# Mutational series of an antibody Fv against an archaeal SIS domain-containing protein

The target was an SIS domain-containing protein from Archaea, possibly one domain of a longer chain. The site comprised mainly helical residues and their adjoining loops. All structures and binding effects described here were predicted by computation rather than measured.

Target sequence: MGKALVATLGAGRGTWGHVARLIATEEWDSILLVSNEWAKEKFAPAKGVEWILLNNRAGFDIIKDTIKEKLPKGEIAISMASGAGKEHMALIAALNETKRTYTIVTLTKNGIKYY

Starting design: VH: EVQLVESGGGLVQPGGSLRLSCAASGFTFSKFFMNWVRQAPGKGLEWVGEIGNKAKGGTTHYAESVKGRFTISRDDSKNSLYLQMNSLKTEDTAVYYCARFTYYGVLLESPEYLEDPWGQGTTVTVSS VL: DIVMTQTPLSLSVTPGQPASISCKSSQSLPGDFGTYALNWVLQKPGQSPQRLIYEGSKRDSGVPDRFSGSGSGTDFTLKISRVEAEDVGVYYCMQYDFDYTFGQGTKLEIK

In silico complex, binder last:
């Protein structure tokens, strides 16, 4: 049984390196990015990813419900190193409402850690 | 060894057109976004535009100063990048560089992503 | 557009002495673990530009350790601990968070 990455990916490239390293370094059965069209046009990950594309006017409940519909099966690791608070809160709300357990994955100076 | 070699510069009158080429070697050209940057005489560097890689369908984005007048294209089978410049103005006089920019960490773990190569430049002079 | 402002624009340094170049962005350049969407680029006389520092602080291969980049948010600094004759040229900061913007350049000369 493999694991899935669900990550927010924000506007601006400054935090994309973190997400790109998680994608490339760990083995993932699937990768879901909660993001936007600008990022999809420019982000070039090392592995294939699936996208949720949000516009900047999307309401919280719409974001949350869209994430709920697309949550991958199996174990979920999440990253919110990129993105803004609205999509971060919506991701957590989606996981809580579906009663999915998850770990937090992050890059540290001592390598990738799960919490 | 990564190389980028620009060509096609020259003297052109205002209102004229010119096409620049950039020959790439030493890397998998189709994997990379490519950029044009220019430098007017005695001035600093100015980004001109970017073209996406094969996976992104070669979508383009331009600096406002050249939008509508310049067109970036690529031919991945020839490892070549192009800049079509139309309706040239005297302020377009510059050395034009093609460049490959790398901008996230995972890309720096492969030898191809350890460098941001620039070509030697080709000179465009727009003058009466 | 993100505007990059360098100071000073010109710097004359005695060999062996330190040099410092400041680069300020018009908006915060977010980053993580000391990485930022900011490069330092050197253009030596008569040459094309070459990247010197990437991700705010990481040296390219072959760059001497007397060069160091630092900073966060809106304020970034390139330091040369001991300037040598081969360091002459124009130094540019470049942000790549949204499109690409260069600072005006800092010309480094030897006294």
């Amino acid at each position: 049984m493999g694991k899935a990455l669900v990550a927010t990916l924000g506007a601006g490239r400054g935090t994309w390196g973190h997400v790109a390293r998680l994608i490339a370094t760990e083995e993932w059965d699937s990768i879901l990015l909660v993001s936007n069209e600008w990022a999809k046009e420019k982000f070039a990950p090392a592995k294939g990813v699936e996208w949720i594309l949000l516009n900047n006017r999307a309401g919280f409940d719409i974001i949350k419900d869209t994430i709920k519909e697309k949550l991958p099966k199996g174990e979920i690791a999440i990253s919110m190193a990129s993105g803004a608070g609205k999509e971060h809160m919506a991701l957590i709300a989606a996981l809580n409402e579906t009663k999915r357990t998850y770990t937090i994955v992050t890059l540290t100076k001592n390598g990738i850690k799960y919490y | 060894e990564v190389q980028l070699v620009e060509s096609g510069g020259g003297l052109v009158q205002p209102g004229g057109s010119l096409r620049l080429s950039c020959a790439a070697s030493g890397f998998t050209f189709s994997k990379f976004f490519m950029n044009w940057v220019r430098q007017a005489p005695g001035k600093g560097l100015e980004w001109v535009g970017e073209i996406g890689n094969k996976a992104k369908g070669g979508t383009t984005h331009y600096a406002e100063s050249v939008k509508g007048r310049f067109t970036i294209s690529r031919d991945d089978s020839k490892n070549s990048l192009y800049l079509q410049m139309n309706s040239l103005k005297t302020e377009d006089t510059a050395v034009y560089y093609c460049a490959r920019f790398t901008y996230y960490g995972v890309l720096l773990e492969s030898p191809e992503y350890l460098e941001d190569p620039w070509g030697q430049g080709t000179t465009v002079t727009v003058s009466s | 557009d993100i505007v990059m402002t360098q100071t000073p624009l010109s710097l004359s340094v005695t060999p062996g002495q330190p040099a410092s170049i400041s680069c300020k962005s018009s908006q915060s350049l977010p980053g993580d673990f000391g990485t930022y969407a900011l490069n330092w680029v050197l253009q030596k006389p008569g040459q094309s530009p070459q990247r010197l520092i990437y991700e705010g602080s990481k040296r390219d291969s072959g760059v001497p350790d007397r060069f160091s980049g630092s900073g966060s948010g809106t304020d970034f600094t390139l330091k040369i601990s001991r300037v040598e004759a081969e360091d002459v040229g124009v130094y540019y900061c470049m942000q790549y968070d949204f499109d690409y913007t260069f600072g005006q350049g800092t010309k480094l000369e030897i006294k």

Numbering is sequential along each chain. Binder residues are marked VH or VL, and all others belong to the target. Initially, VH E50 formed salt bridges with target R13 and K42, and VL E55 paired with target R21.

## 1. VH F33→I + VH Y104→I

VH F33 rested against target K42, while VH Y104 contacted W16, F43 and A44 and hydrogen-bonded to the K42 and A44 backbone. With both mutations, predicted affinity fell, and the starting sequence remained the working design. No reliable pose emerged. Isoleucine may have replaced the broad aromatic surfaces poorly, but neither mutation was tested alone.

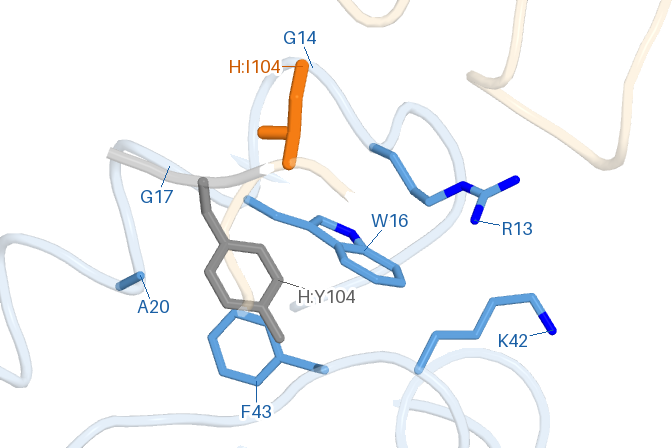
VH Y104→I near target W16, K42 and F43, with the old side chain gray, the new one orange and target residues blue. Throughout, dashed lines are the polar contacts of just the one model drawn; a bond that most other predictions lack is treated as absent in the text.

## 2. VH L107→V + VL D97→E

VH L107 grazed target A44. VL D97 lay against G12 and hydrogen-bonded to the R13 and G14 backbone. Here the pair raised predicted binding and was carried forward.

VL E97 kept the aspartate's contacts, whereas VH V107 made no persistent contact. Elsewhere, VH L108 gained packing against A46, and VL F33 lost contact with T108. A small loop adjustment may have helped, but the contacts did not show which mutation mattered.

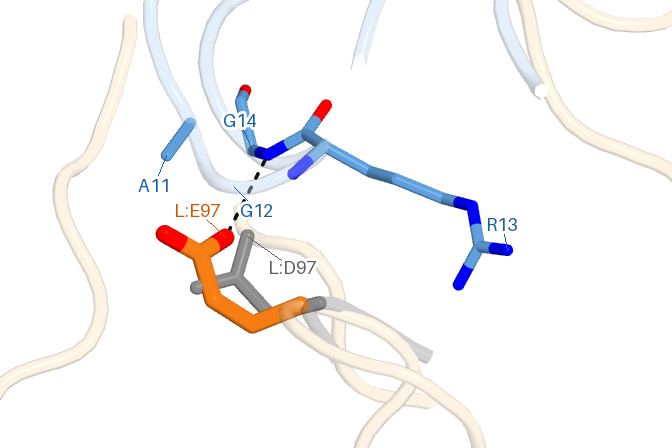
VL D97→E with target A11, G12, R13 and G14.

## 3. VL Y96→H + VL Y100→D

VL Y96 lay against target R13 and hydrogen-bonded to it through its own backbone, while VL Y100 only brushed R13. In the model, the mutations appeared to leave the binder far worse at binding, and they were discarded. The complex could not be placed with confidence. One or both tyrosines may have supported the shape of CDR-L3 around R13.

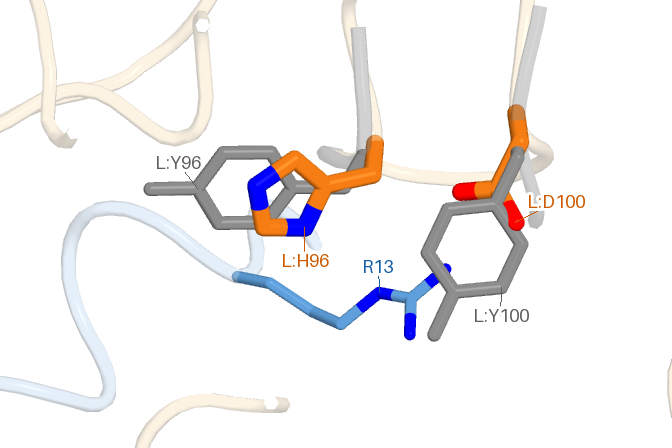
VL Y96→H + VL Y100→D with target R13.

## 4. VL P30→K

VL P30 made slight contact with target G14 and T15. Against the working design, the variant lost on predicted affinity and was set aside. The lysine only grazed T15. Since little direct contact changed, the cost may have come from losing proline's restraint on the CDR-L1 backbone.

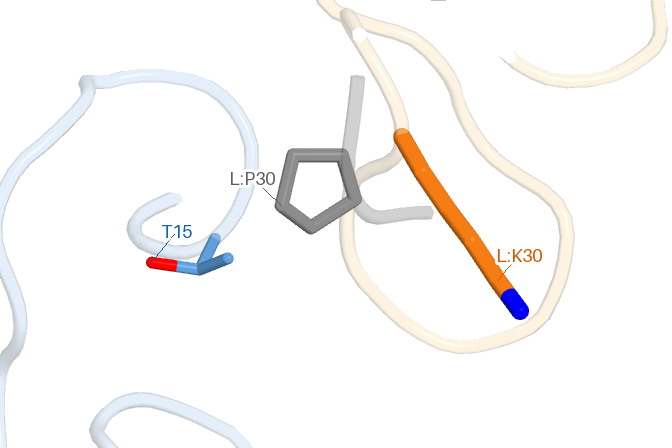
VL P30→K with target T15.

## 5. VH G105→V + VH L108→E

VH G105 shared a backbone-to-backbone hydrogen bond with target A44, and VH L108 rested on A46. Computed binding with this pair worsened, so neither mutation was kept.

The backbone of VH V105 bonded to R21 instead, and VH E108 had no lasting contact. VH Y104 gained packing against A20 and F43 and a hydrogen bond to the A44 backbone. These shifts suggested a less favorable CDR-H3 arrangement, whether from the branched valine or the loss of a nonpolar contact.

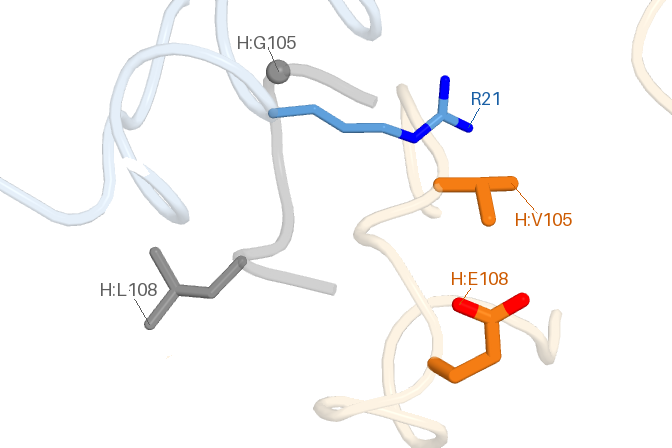
VH G105→V + VH L108→E with target R21, the old binder superimposed on the new pose.

## 6. VH Y104→D + VL F98→W

In the working design, VH Y104 lay against target G17 and R21 and hydrogen-bonded to R21, while VL F98 contacted W38. Once both mutations were made, the modelled interaction was severely undermined, and the variant was dropped. No dependable pose was obtained. Aspartate may have lost the tyrosine's packing, or tryptophan may have crowded W38.

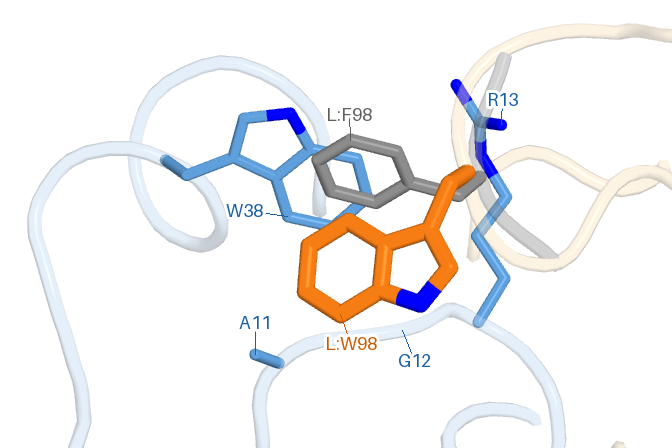
VL F98→W with target A11, G12, R13 and W38.

## 7. VH L108→Y

VH L108 contacted target A46. With tyrosine there, predicted affinity stayed about where it was, and leucine was retained. The tyrosine lay against A24 instead, apparently exchanging one small nonpolar contact for another of similar value.

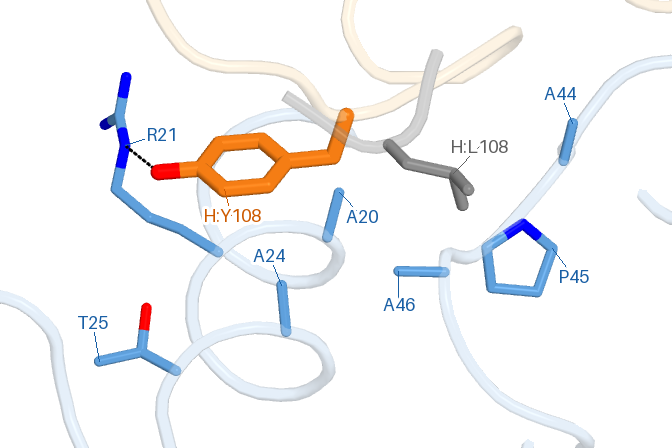
VH L108→Y with target residues including A20, A24, P45 and A46.

## 8. VL A37→D + VL Y96→A

VL A37 lightly touched target G14, and VL Y96 supplied packing and a backbone hydrogen bond to R13. Here the mutations sharply lowered predicted binding and were not kept. The pose was uncertain. Plausible causes were a charge placed in a confined space, removal of the ring beside R13, or both.

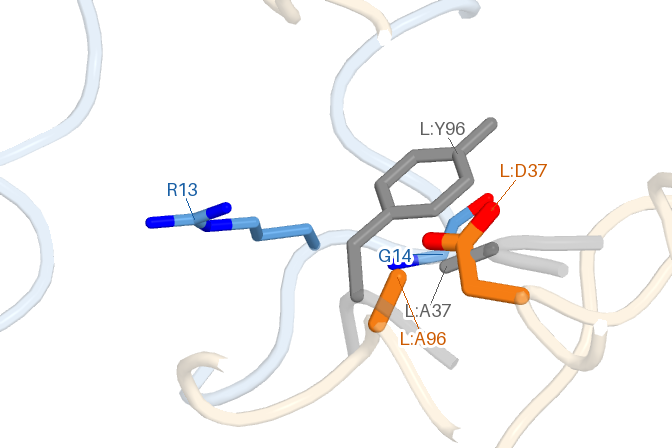
VL A37→D + VL Y96→A with target R13 and G14.

## 9. VL A37→G

VL A37 made only marginal contact with target G14. In the model, glycine appeared to leave the binder better at binding, and this variant became the working design.

The G14 contact remained marginal, but others changed. VH Y103 gained a hydrogen bond to the K42 backbone, VH L108 moved from A46 to A20, and VL P30 settled against T15. VL D99 lost a backbone hydrogen bond to R13. Removing the methyl group may have provided room or flexibility for the Fv to seat differently.

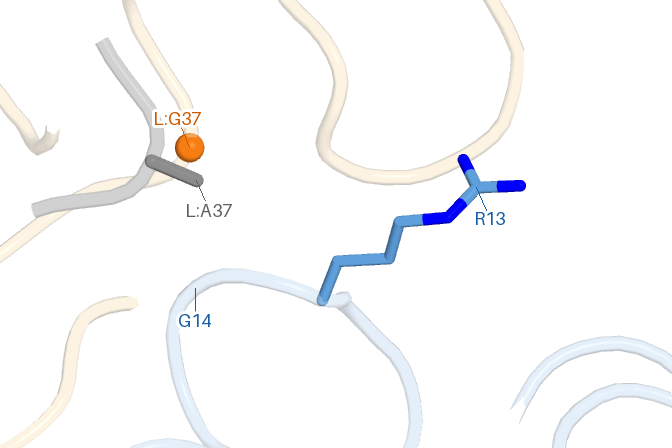
VL A37→G with target R13 and G14.

## 10. VH L108→G + VL P30→E

VH L108 now lay against target A20, I23 and P45, and VL P30 against T15. Compared with the working design, the variant lost heavily on predicted affinity and was rejected. It gave no trustworthy pose. Glycine could have left a nonpolar patch uncovered, while replacing proline could have loosened CDR-L1, consistent with trial 4.

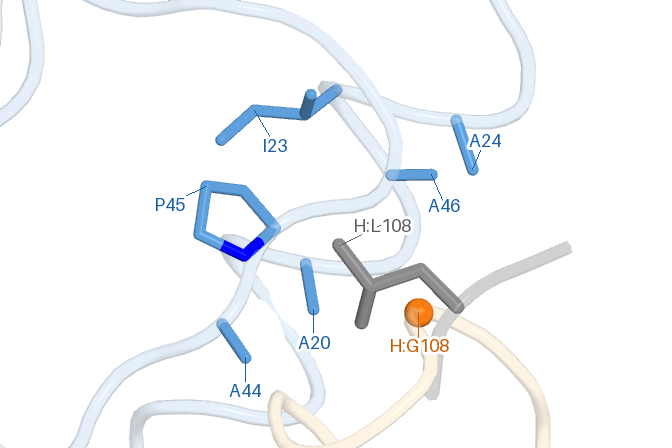
VH L108→G with target residues including A20, I23 and P45.

## 11. VL D32→N + VL F33→Q

VL D32 contacted target T15 and hydrogen-bonded to the G17 and H18 backbone. VL F33 rested against H18 and A81. Predicted binding with these mutations worsened greatly, leaving the working design unchanged.

VL N32 hydrogen-bonded to H18, and VL Q33 merely brushed target L107. VL Y100 gained a hydrogen bond to R13, but the VL F98 backbone lost its bond to that residue, and VH L108 left A20. Lost aromatic packing was a plausible cause, although the asparagine's effect was not isolated.

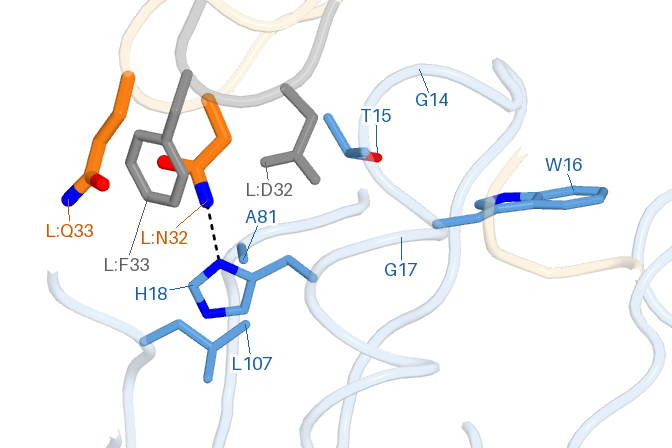
VL D32→N + VL F33→Q with target residues including T15, H18, A81 and L107.

## 12. VL D32→S

VL D32 lay against target T15, with hydrogen bonds to the G17 and H18 backbone. Once serine was introduced, the computed interaction was strengthened, and the mutation was carried forward.

VL S32 kept the T15 contact and bonded to the A81 backbone instead. VL T35 gained a hydrogen bond to the G14 backbone, while VL P30 lost its packing against T15. A compact hydroxyl, able to donate as well as accept hydrogen bonds, probably suited this backbone-lined spot better than a carboxylate.

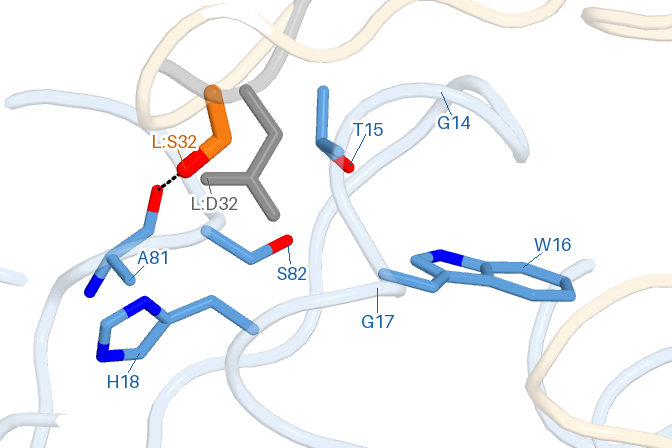
VL D32→S with target residues including T15, G17, H18 and A81.

## 13. VH Y103→K + VL Y36→F

VH Y103 lay against target R13 and W16 and hydrogen-bonded to R13 and the K42 backbone. VL Y36 grazed G14. With both mutations, predicted affinity fell steeply, and neither was retained. No reliable binding geometry was found. Lysine would remove a well-connected ring and put positive charge near R13 and K42, though losing the VL Y36 hydroxyl may also have mattered.

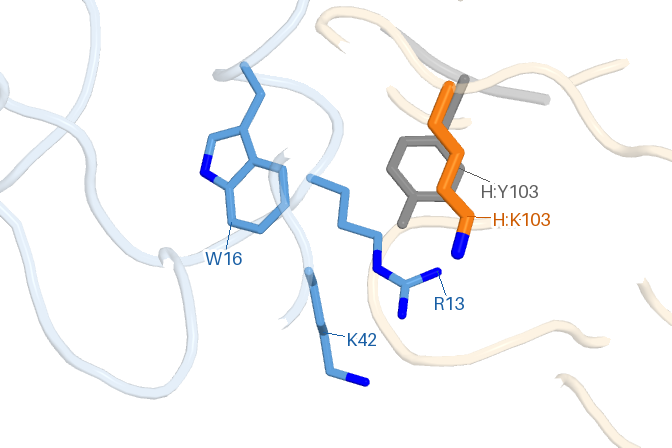
VH Y103→K with target R13, W16 and K42.

## 14. VL E97→Q

VL E97 hydrogen-bonded to the target backbone, reaching R13 through its main chain and both R13 and G14 through its side chain. Here glutamine kept predicted binding roughly steady, and glutamate stayed in the working design.

VL Q97 preserved the main-chain bond to R13 and the bond to G14. Its side-chain bond to R13 was absent, as was the bond from VL T35 to G14. A negative charge therefore seemed unnecessary at this position.

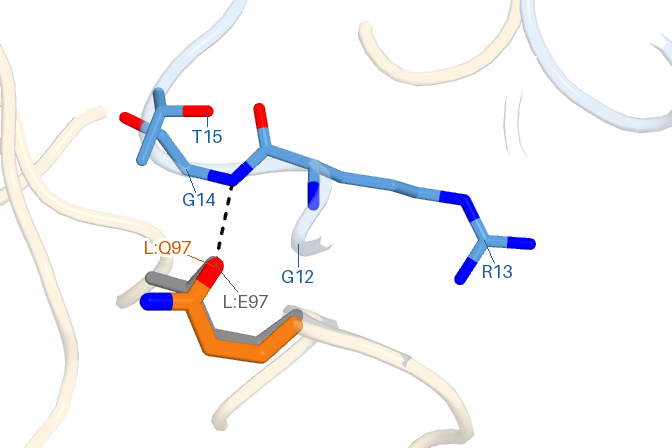
VL E97→Q with target G12, R13, G14 and T15.

## 15. VL G37→Y

VL G37 scarcely contacted target G14. In the model, tyrosine appeared to leave the binder far worse at binding, so glycine was kept. The variant could not be positioned reliably. A bulky ring probably lacked room here, in keeping with the preference for glycine over alanine.

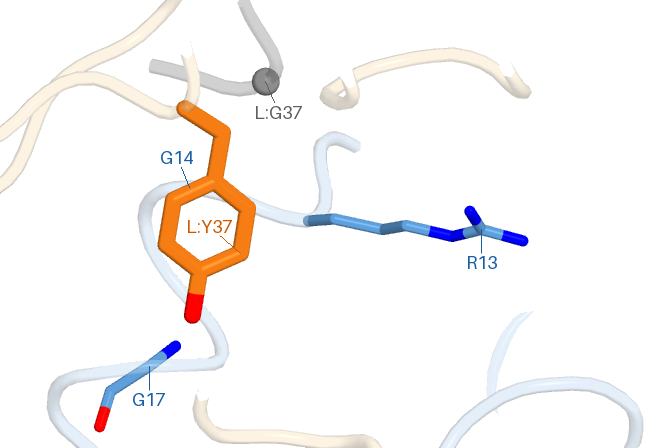
VL G37→Y with target R13, G14 and G17.

## Final design and interface preferences

The best design was that of trial 12, carrying VH L107→V + VL D32→S + VL A37→G + VL D97→E. It was predicted to bind far better than the starting design, with a confidently modelled interface.

Final design: VH: EVQLVESGGGLVQPGGSLRLSCAASGFTFSKFFMNWVRQAPGKGLEWVGEIGNKAKGGTTHYAESVKGRFTISRDDSKNSLYLQMNSLKTEDTAVYYCARFTYYGVVLESPEYLEDPWGQGTTVTVSS VL: DIVMTQTPLSLSVTPGQPASISCKSSQSLPGSFGTYGLNWVLQKPGQSPQRLIYEGSKRDSGVPDRFSGSGSGTDFTLKISRVEAEDVGVYYCMQYEFDYTFGQGTKLEIK

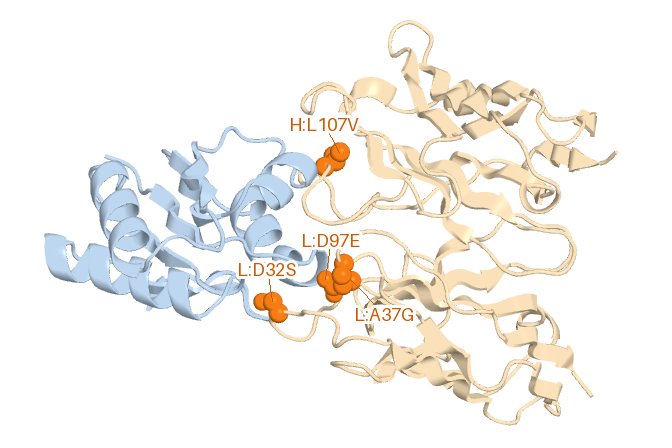
The final complex, with the target pale blue, the binder pale orange and side chains differing from the start shown as orange spheres.

The predictions favored a binder that met target R13, R21 and K42 with acidic and aromatic side chains. VH E50 and VL E55 supplied the salt bridges, although neither was varied. VH Y103 and VL Y96 lay against R13, VH Y104 against R21 and VH F33 against K42, while VL F33 covered H18 and A81 and VL F98 met W38. Every variant replacing one of these rings had weaker predicted binding, but all carried paired mutations, so individual contributions remained unresolved.

Near target G12 to H18, the predictions favored a close fit and hydrogen bonds to backbone: glycine at VL 37, serine at VL 32, and glutamate or glutamine at VL 97. They also favored keeping proline at VL 30 and, less certainly, glycine at VH 105 and a large, mostly nonpolar residue such as leucine or tyrosine at VH 108. They argued against bulk at VL 37 and against exchanging the interface aromatics for small or charged residues, even acidic ones beside the target's arginines.